# Design review: nanobody mutations against Virginiamycin B lyase

The target is Virginiamycin B lyase from unclassified Streptomyces.

Target sequence: MSDTPAVQEFAVADRDAGTYGITTGPDGALWLTFVHGGRIRRLTVDGGLTEYPLDSPSCRPAVIAPGPDGALWVTLETGAVARVAP

Starting binder, a nanobody numbered sequentially along the chain: EVQLVESGGGLVQPGGSLRLSCAASGVTDYILQMGWFRQAPGKGREFVATHSNTGNSGRTNYADSVKGRFTISRDNAGNSVYLQMNSLRAEDTAVYYCLFGTLDSRTGATIRIYWGQGTQVTVSS

Predicted complex (target, then binder):
């Protein structure tokens, strides 16, 4: 088995991105919302960083949480709710 | 420097219980999540449970295979996380790793994931 470092550091945003919400998904990855630019990013514990763009950079995603169907649900300050399948 | 100290592993019969503990020291950043992953021989590291600090009430999440049998909890004052494992089965045999994820409080742009060294849990008749 390859050794995993005791600490891993990940740059997940520029300073001005507005990291707001974070949750652990059902697969153990971290999901992050960025209010500025309308972005969601997924960070795996192995360091994989994947971006999921929303329909508009102005939608301002806020709270992200796992839902009962195994997907992630994201509130938008626009008043809508987005569903993101992992 | 951050250090994680795991304890509570061991050998137990099927149907038995164990309580794992993980204490963090030296943490100066905001703790986003604490949790447990496990790795059985010849398999990849598998999610078990997390406790997230996002939101007002905190959130727990469990792998389906352990839901209803395992309970994650934390000690607010001590930066410790616990895993109560009940109704243990042979398939729960694994090395259990605690995990702390932190956010750099000055910038909000960096996440650090800290792993413990692991504690062996063996469920055997």
């Amino acid at each position: 088995m390859s050794d995993t470092p005791a600490v891993q550091e990940f740059a997940v945003a520029d300073r001005d991105a507005g990291t707001y919400g974070i949750t652990t998904g059902p697969d153990g990855a971290l999901w992050l919302t960025f209010v500025h630019g309308g972005r969601i990013r997924r960070l795996t514990v192995d360091g994989g960083l994947t971006e999921y763009p929303l329909d508009s950079p102005s939608c301002r995603p806020a709270v992200i949480a796992p839902g009962p169907d195994g997907a992630l649900w994201v509130t938008l300050e626009t008043g809508a709710v987005a569903r993101v399948a992992p | 420097e951050v250090q994680l100290v795991e304890s509570g592993g061991g050998l137990v019969q099927p149907g038995g219980s164990l309580r794992l503990s993980c204490a963090a020291s030296g943490v100066t950043d905001y703790i986003l999540q604490m949790g447990w992953f496990r790795q059985a021989p010849g398999k990849g590291r598998e999610f078990v449970a997390t406790h997230s600090n996002t939101g007002n009430s905190g959130r727990t999440n469990y792998a389906d295979s352990v839901k209803g049998r395992f309970t994650i909890s934390r000690d607010n004052a001590g930066n410790s996380v616990y895993l109560q494992m009940n109704s243990l089965r042979a398939e729960d045999t694994a090395v259990y790793y605690c995990l702390f994820g932190t956010l750099d409080s000055r910038t909000g742009a960096t996440i650090r994931i800290y792993w413990g060294q692991g504690t062996q849990v063996t469920v055997s008749s």

Structures and outcomes alike are computed, not measured: the effect of each sequence change is inferred from how a structure prediction model rates the interface.

## T54V and I113G

Note re T54V plus I113G: the pair is predicted to weaken affinity for the target. The starting binder stays the current lead. Position 54 sits in CDR2 and position 113 in the long CDR3. Neither the lead nor the mutant settles into a placement on the target that can be trusted, so there are no reliable contacts to compare. One reasonable inference is that I113G hurts by removing a whole hydrophobic side chain, but the two mutations come together and their effects can't be separated.

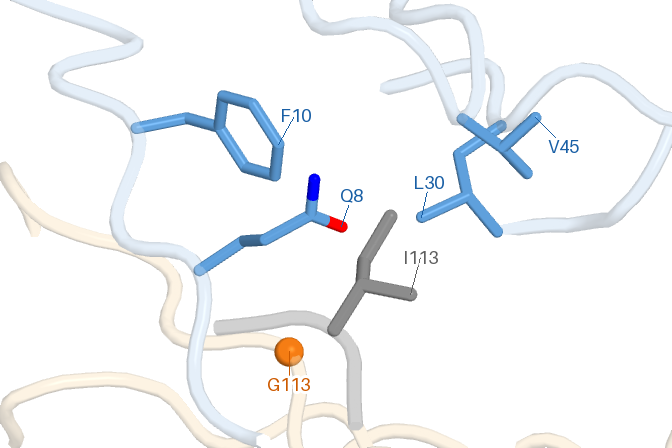
I113G in close-up, with the old side chain in gray, the new one in orange and target residues Gln8, Phe10, Leu30 and Val45 in blue. These views use one predicted model apiece and draw its polar contacts as dashes; a bond that most other predictions lack is treated as absent in the text.

## I113F

With I113F introduced, the predicted affinity of the binder for the target rises. The mutant becomes the current lead. This is the same CDR3 position, now carrying a large aromatic side chain, and the complex now has a pose that can be read. The backbone of binder Phe113 hydrogen-bonds with the backbone of target Gln8, while its ring lies against target Phe10, Leu30, Leu43 and Val45. The likely reason is that a broad, apolar ring suits this greasy patch of the target. The lead before it offers no dependable contacts for a direct comparison.

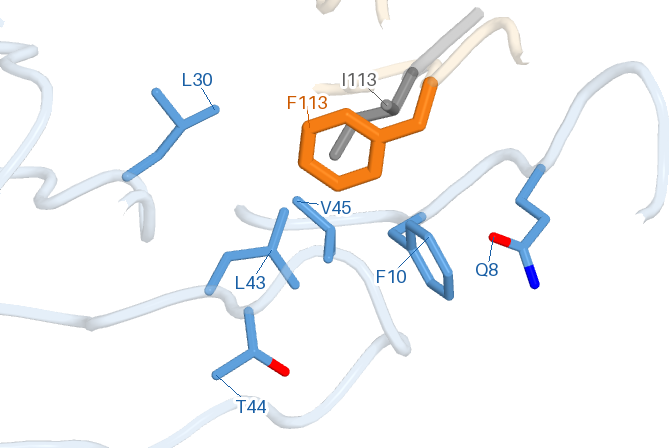
I113F in close-up, with target residues Gln8, Phe10, Leu30, Leu43, Thr44 and Val45.

## R106S

The R106S variant is predicted to keep the affinity of the current lead, and it is not carried forward. Binder Arg106 is in CDR3 but has no lasting contact with the target, and Ser106 has none either. Swapping a long, charged side chain for a small, polar one therefore costs little here, presumably because the arginine isn't doing any work at the interface. The one recorded change is elsewhere: binder Leu103 no longer packs against target Ile22, with no clear effect on the outcome.

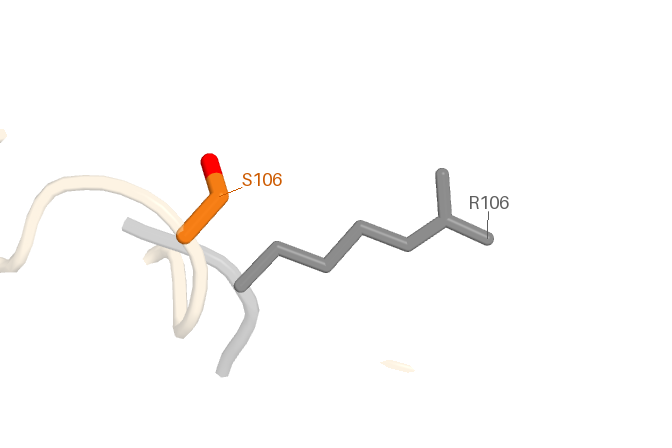
R106S in close-up; no target residue is close enough to be drawn.

## L99M and I111L

The L99M plus I111L variant — drop; it is predicted to bind the target much worse. The current lead stays. Both positions are in CDR3. In the lead, binder Leu99 packs against target Val45. Binder Ile111 pairs backbone to backbone with target Phe10 and rests on target Val12, Leu30 and Leu43. In the mutant, neither residue has a placement worth trusting, so the contacts can't show what fails first. Both swaps keep the side chains hydrophobic, so the cause may be shape rather than polarity. Which mutation does the damage is unknown.

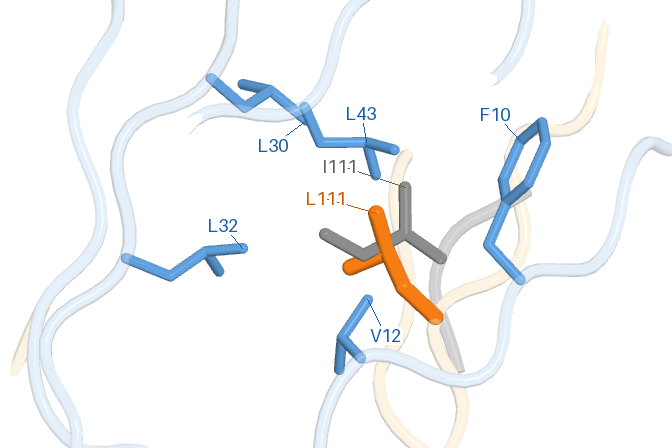
I111L in close-up, with target residues Phe10, Val12, Leu30, Leu32 and Leu43.

## T54F and G55R

Following T54F and G55R, the binder–target complex shows improved predicted binding. The mutant becomes the current lead. Both residues are in CDR2. Binder Thr54 makes only glancing contact with target Ile22, Thr23 and Thr24, whereas Phe54 packs firmly against target Tyr20, Gly21 and Ile22. Binder Gly55 has no stable contact; Arg55 lies against target Tyr20, and its side chain hydrogen-bonds to that residue's backbone. Binder Thr107 also gains packing on target Arg15. The inferred benefit is added aromatic surface alongside a new polar anchor, but this mutant can't say how much each contributes.

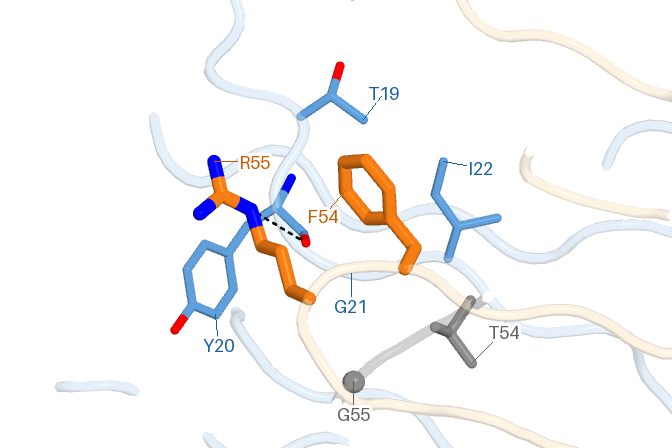
T54F and G55R in close-up, the old binder laid onto the new pose, with target residues Thr19, Tyr20, Gly21 and Ile22.

## Y114S

Note re Y114S: the mutation is predicted to weaken affinity for the target, so the current lead is kept. Binder Tyr114 is near the end of CDR3, where its ring packs against target Val7. Ser114 makes only faint contact with target Ala6 and Val7. The probable reason is size: serine is too small to cover what the tyrosine covers. Binder Leu32 also loses its packing on target Leu30. Two gains, a hydrogen bond from binder Gln33 to target Thr24 and packing of binder Phe47 on target Pro26, don't make up for it in the prediction.

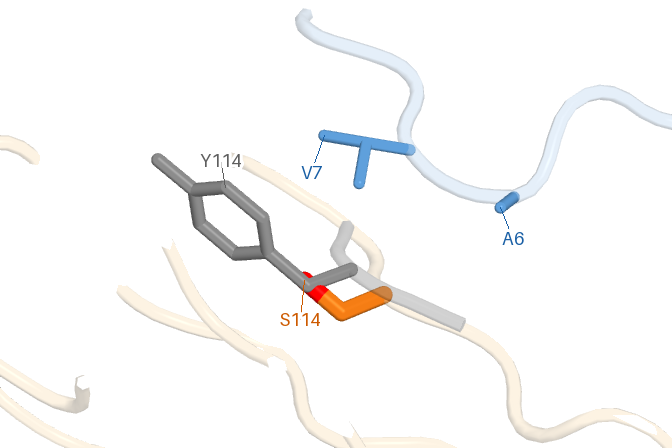
Y114S in close-up, with target residues Ala6 and Val7.

## L103M and T107V

With L103M and T107V introduced, the predicted affinity of the binder for the target falls. The current lead stays. Both positions are in CDR3. Met103 actually improves on Leu103 locally, packing against target Ile22 where leucine makes only light contact. Val107 goes the other way, losing most of Thr107's packing on target Arg15. Nearby, the backbone hydrogen bond from binder Gly108 to target Thr19 disappears, as does the packing of binder Leu32 on target Leu30. These losses may outweigh the gain at 103, but the pair doesn't reveal which mutation causes them.

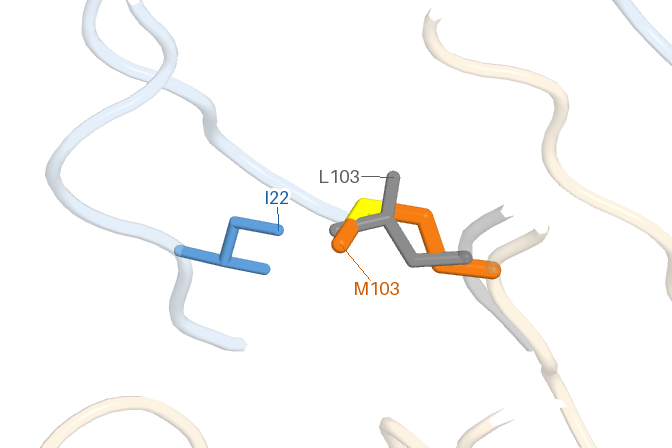
L103M in close-up, with target residue Ile22.

## R59F and A109V

The R59F plus A109V variant is predicted to gain affinity for the target, and it becomes the current lead. Position 59 is in CDR2, and position 109 is in CDR3. Binder Arg59 packs on target Pro66; Phe59 covers Ala65 as well. Binder Ala109 pairs backbone to backbone with target Val12. Val109 keeps that pairing and adds packing on target Ala13, Asp14 and Arg15. At the binder's N-terminus, Glu1 gains a hydrogen bond to target Thr4, while Val2 and Leu4 now pack on target Pro5. A fair inference is that more apolar surface suits both sites, with the credit still shared.

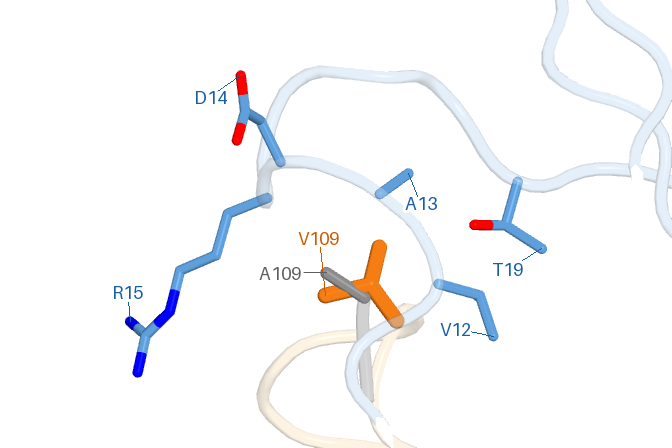
A109V in close-up, with target residues Val12, Ala13, Asp14, Arg15 and Thr19.

## R55V and F113W

The R55V plus F113W variant — drop; it is predicted to bind the target much worse. The current lead stays. In CDR3, Trp113 keeps every contact listed for Phe113: the backbone pairing with target Gln8 and the packing on Phe10, Leu30, Leu43 and Val45. In CDR2, Val55 loses both the packing on target Tyr20 and the hydrogen bond to its backbone, since valine's side chain can't form one. Binder Ser52 also loses its hydrogen bonds to target Thr24, and binder Glu1 loses its bond to target Thr4. The contacts point toward position 55, but the pairing leaves tryptophan's share uncertain.

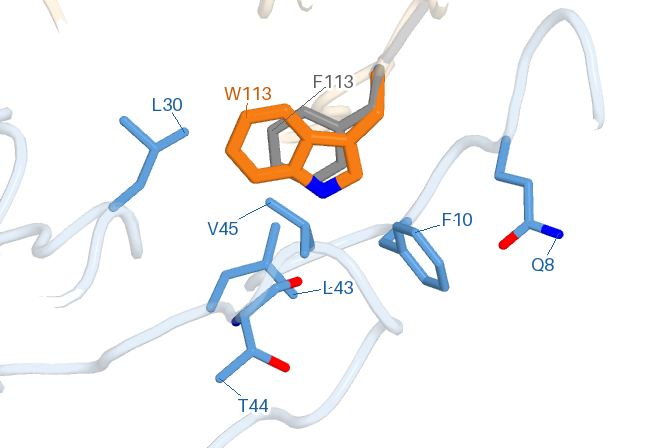
F113W in close-up, with target residues Gln8, Phe10, Leu30, Leu43, Thr44 and Val45.

## R106S on the current lead

Following R106S, the binder–target complex shows unchanged predicted binding, and the current lead stays as it is. In this newer background, binder Arg106 just brushes target Arg15, while Ser106 has no stable contact. Two positive charges side by side would not be expected to attract, which may be why losing this touch costs nothing noticeable. The side-chain hydrogen bond from binder Gln117 to the backbone of target Thr4 also goes, again without a clear effect.

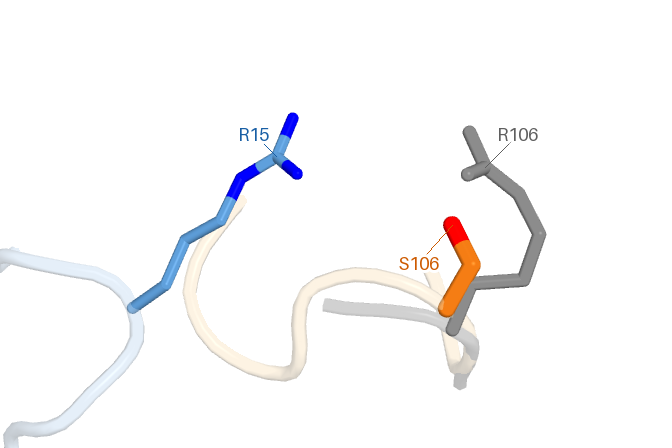
R106S in close-up on the newer lead, with target residue Arg15.

## F54Q

Note re F54Q: this mutation is predicted to weaken affinity for the target, and the current lead is kept. Here position 54 in CDR2 is tested alone. Binder Phe54 packs on target Gly21 and Ile22. Gln54 gives up that packing for side-chain hydrogen bonds to the backbones of target Ile22 and Ile64. Binder Gln33 swaps packing on target Thr24 for a hydrogen bond to it, and the N-terminal contacts of binder Glu1 with target Thr4 and Val2 with target Pro5 vanish. It seems that polar bonds don't replace apolar aromatic cover at this site.

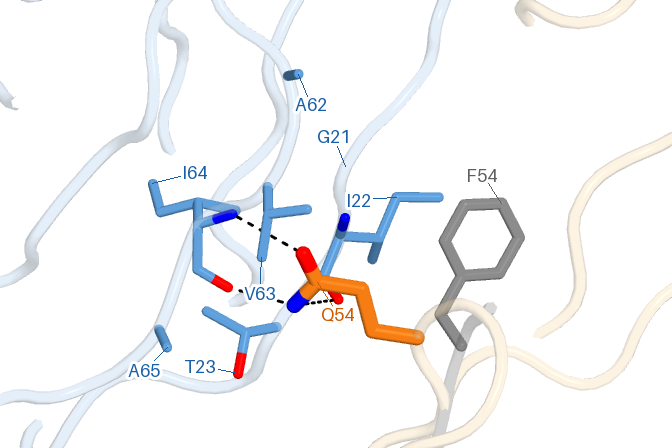
F54Q in close-up, with target residues Gly21, Ile22, Thr23, Ala62, Val63, Ile64 and Ala65.

## L32I

With L32I introduced, the predicted affinity of the binder for the target rises. The mutant becomes the current lead. Position 32 is in CDR1. Binder Leu32 packs on target Ile22, and Ile32 reaches target Leu30 as well. The two side chains are equally greasy and contain the same number of atoms, so the inferred advantage is one of shape. Elsewhere, binder Phe47 gains packing on target Pro26, and binder Arg55 adds a side-chain hydrogen bond to the backbone of target Thr19. Binder Ser52 loses its hydrogen bond to the side chain of target Thr24.

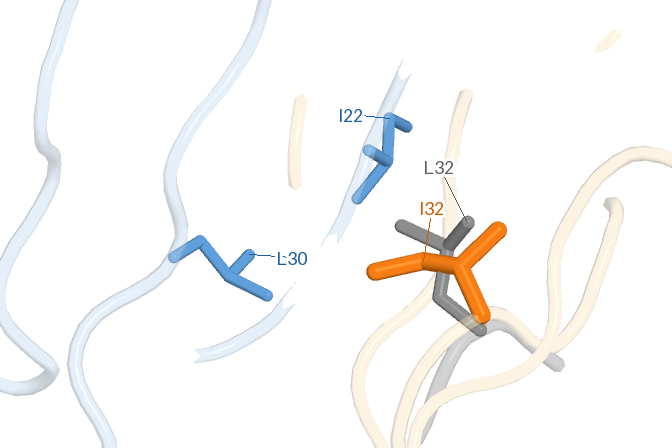
L32I in close-up, with target residues Ile22 and Leu30.

## F59R and T107E

The F59R plus T107E variant is predicted to lose affinity for the target, so the current lead stays. In CDR2, Arg59 keeps the packing on target Pro66 but gives up Ala65. In CDR3, Glu107 only skims target Arg15, where Thr107 packs; the opposite charges don't produce a salt bridge in the model. Binder Val109 gains contacts with target Val12, Ala13 and Phe34, yet binder Val2 and Leu4 lose their packing on target Pro5, and Leu4 its backbone pairing with target Asp3. Weaker apolar cover at 59 is a plausible part of the cause, though not an isolated one.

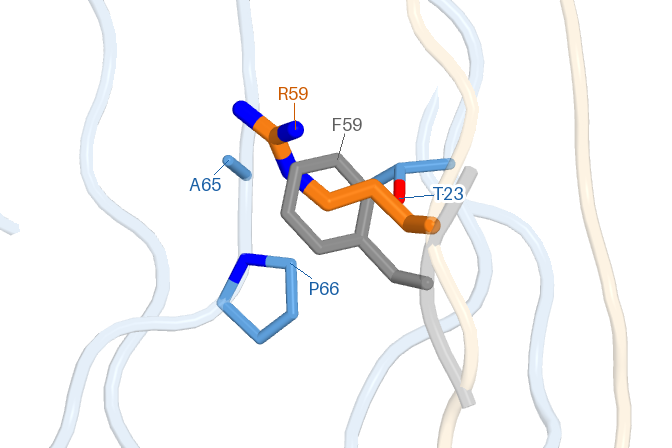
F59R in close-up, with target residues Thr23, Ala65 and Pro66.

## R55F

The R55F variant — drop; it is predicted to bind the target worse. The current lead stays. This mutation tests position 55 alone. Binder Arg55 lies against target Tyr20, and its side chain hydrogen-bonds to the backbones of target Thr19 and Tyr20. Phe55 has no stable contact at all. Its neighbor Phe54 loses packing on target Tyr20, and binder Ser52 trades packing on target Thr23 and Thr24 for a hydrogen bond to Thr24. The likely reason is that phenylalanine's side chain can't form the hydrogen bonds arginine makes here.

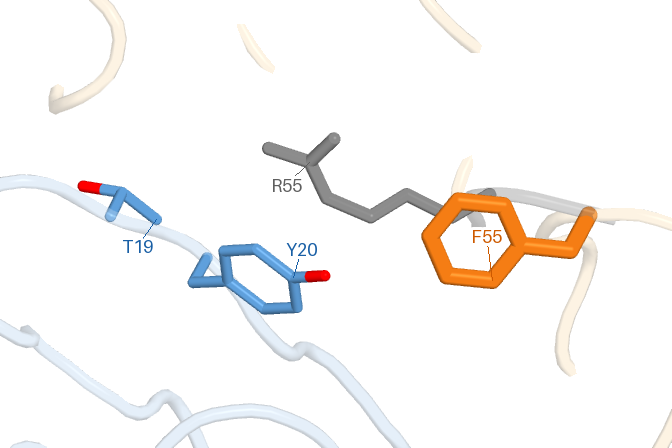
R55F in close-up, with target residues Thr19 and Tyr20.

## S52Y

Following S52Y, the binder–target complex shows impaired predicted binding, and the current lead is kept. Binder Ser52, in CDR2, packs on target Thr23 and Thr24. Tyr52 packs on target Ile22 and Thr23 and adds a hydrogen bond to Thr23, so its own contacts look respectable. What goes missing is contact with target Thr24, including the hydrogen bond from binder Thr50. Perhaps the much larger side chain disturbs a snug fit, but the contacts don't settle it.

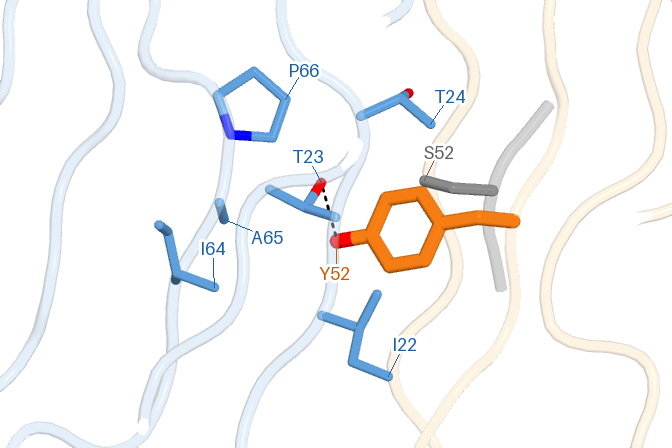
S52Y in close-up, with target residues Ile22, Thr23, Thr24, Ile64, Ala65 and Pro66.

## I111V and F113Y

Note re I111V plus F113Y: the pair is predicted to leave affinity for the target as is, and it is not carried forward. Both CDR3 residues keep their backbone pairing, Val111 with target Phe10 and Tyr113 with target Gln8. Val111 loses only the packing on target Leu32, and Tyr113 only that on target Leu30. Binder Phe54 and Leu103 also give up contacts with target Gly21 and Ile22 respectively. Both swaps are conservative in size and shape, which probably explains the tolerance, although opposite small effects could be canceling out.

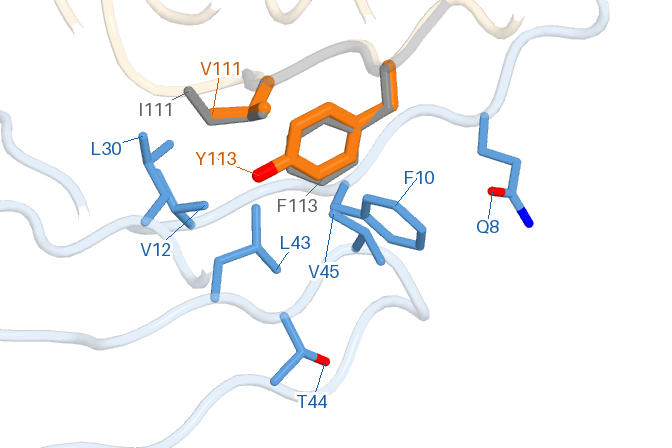
F113Y and I111V in close-up, with target residues Gln8, Phe10, Val12, Leu30, Leu43, Thr44 and Val45.

## R55N and F113H

With R55N and F113H introduced, the predicted affinity of the binder for the target falls sharply. The current lead stays. Asn55 keeps a side-chain hydrogen bond to the backbone of target Tyr20 but loses the one to Thr19 and the packing on Tyr20. His113 keeps the backbone pairing with target Gln8 and packing on Phe10 and Val45, but loses Leu30 and Leu43. Binder Val2, Leu4 and Ser52 lose contacts too. A shorter side chain at 55 and a more polar ring at 113 both plausibly hurt; their shares are unknown.

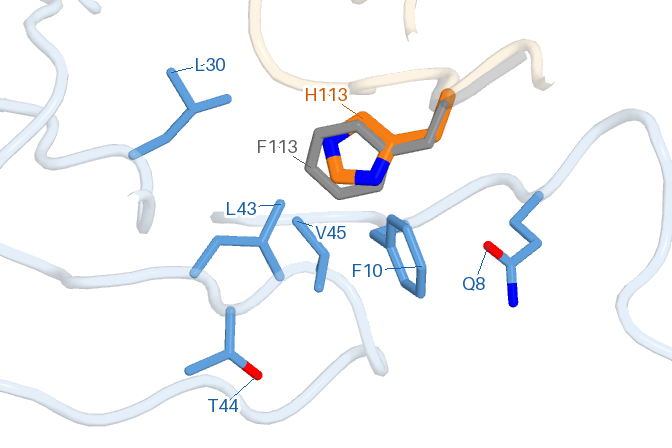
F113H in close-up, with target residues Gln8, Phe10, Leu30, Leu43, Thr44 and Val45.

## The overall best design

The best design is the lead set by L32I. It carries L32I, T54F, G55R, R59F, A109V and I113F, and is predicted to bind far better than the starting binder.

Best binder sequence: EVQLVESGGGLVQPGGSLRLSCAASGVTDYIIQMGWFRQAPGKGREFVATHSNFRNSGFTNYADSVKGRFTISRDNAGNSVYLQMNSLRAEDTAVYYCLFGTLDSRTGVTIRFYWGQGTQVTVSS

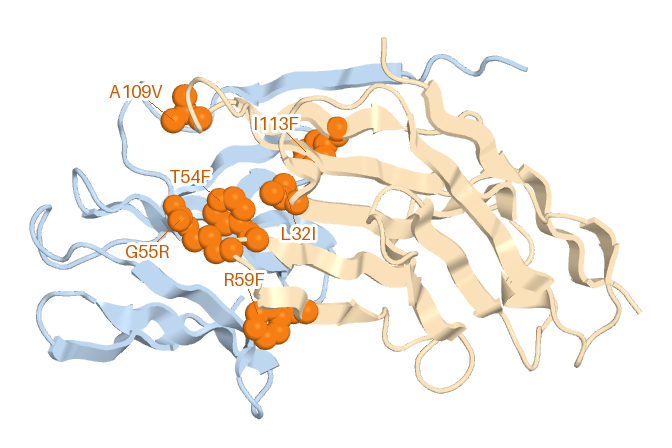
The whole complex, with the target in pale blue, the binder in pale orange and the side chains that differ from the start as orange spheres.

## What this target wants from a binder

The predictions favor a CDR3 that pairs along the target's edge, backbone to backbone, at Gln8, Phe10 and Val12, with hydrophobic side chains filling in around it. Position 113 favors a large aromatic: phenylalanine is the proven choice within these predictions, tyrosine is tolerated alongside I111V, and histidine and tryptophan appear only in pairs that fare much worse. Position 111 suits isoleucine, with valine tolerated in that same pair; leucine is suspect but never tested alone. Position 114 needs tyrosine's bulk over target Val7, and valine at 109 looks useful, though it arrives with R59F.

In CDR2, position 54 calls for an aromatic, apolar side chain against target Gly21 and Ile22. Position 55 calls for arginine, long enough to lie on target Tyr20 and able to hydrogen-bond with the backbone there; every replacement tried loses ground, though only phenylalanine is tested alone. Position 52 prefers a small serine, and 59 appears to prefer phenylalanine over arginine. In CDR1, isoleucine at 32 is favored over leucine.

What to avoid is polar substitution in the greasy patches, loss of bulk at 114 and extra bulk at 52. Position 106 is the freest to change, since serine there makes no clear difference in either background. New local contacts are not enough by themselves: Gln54 and Tyr52 both gain hydrogen bonds, and both mutants are still predicted to bind worse.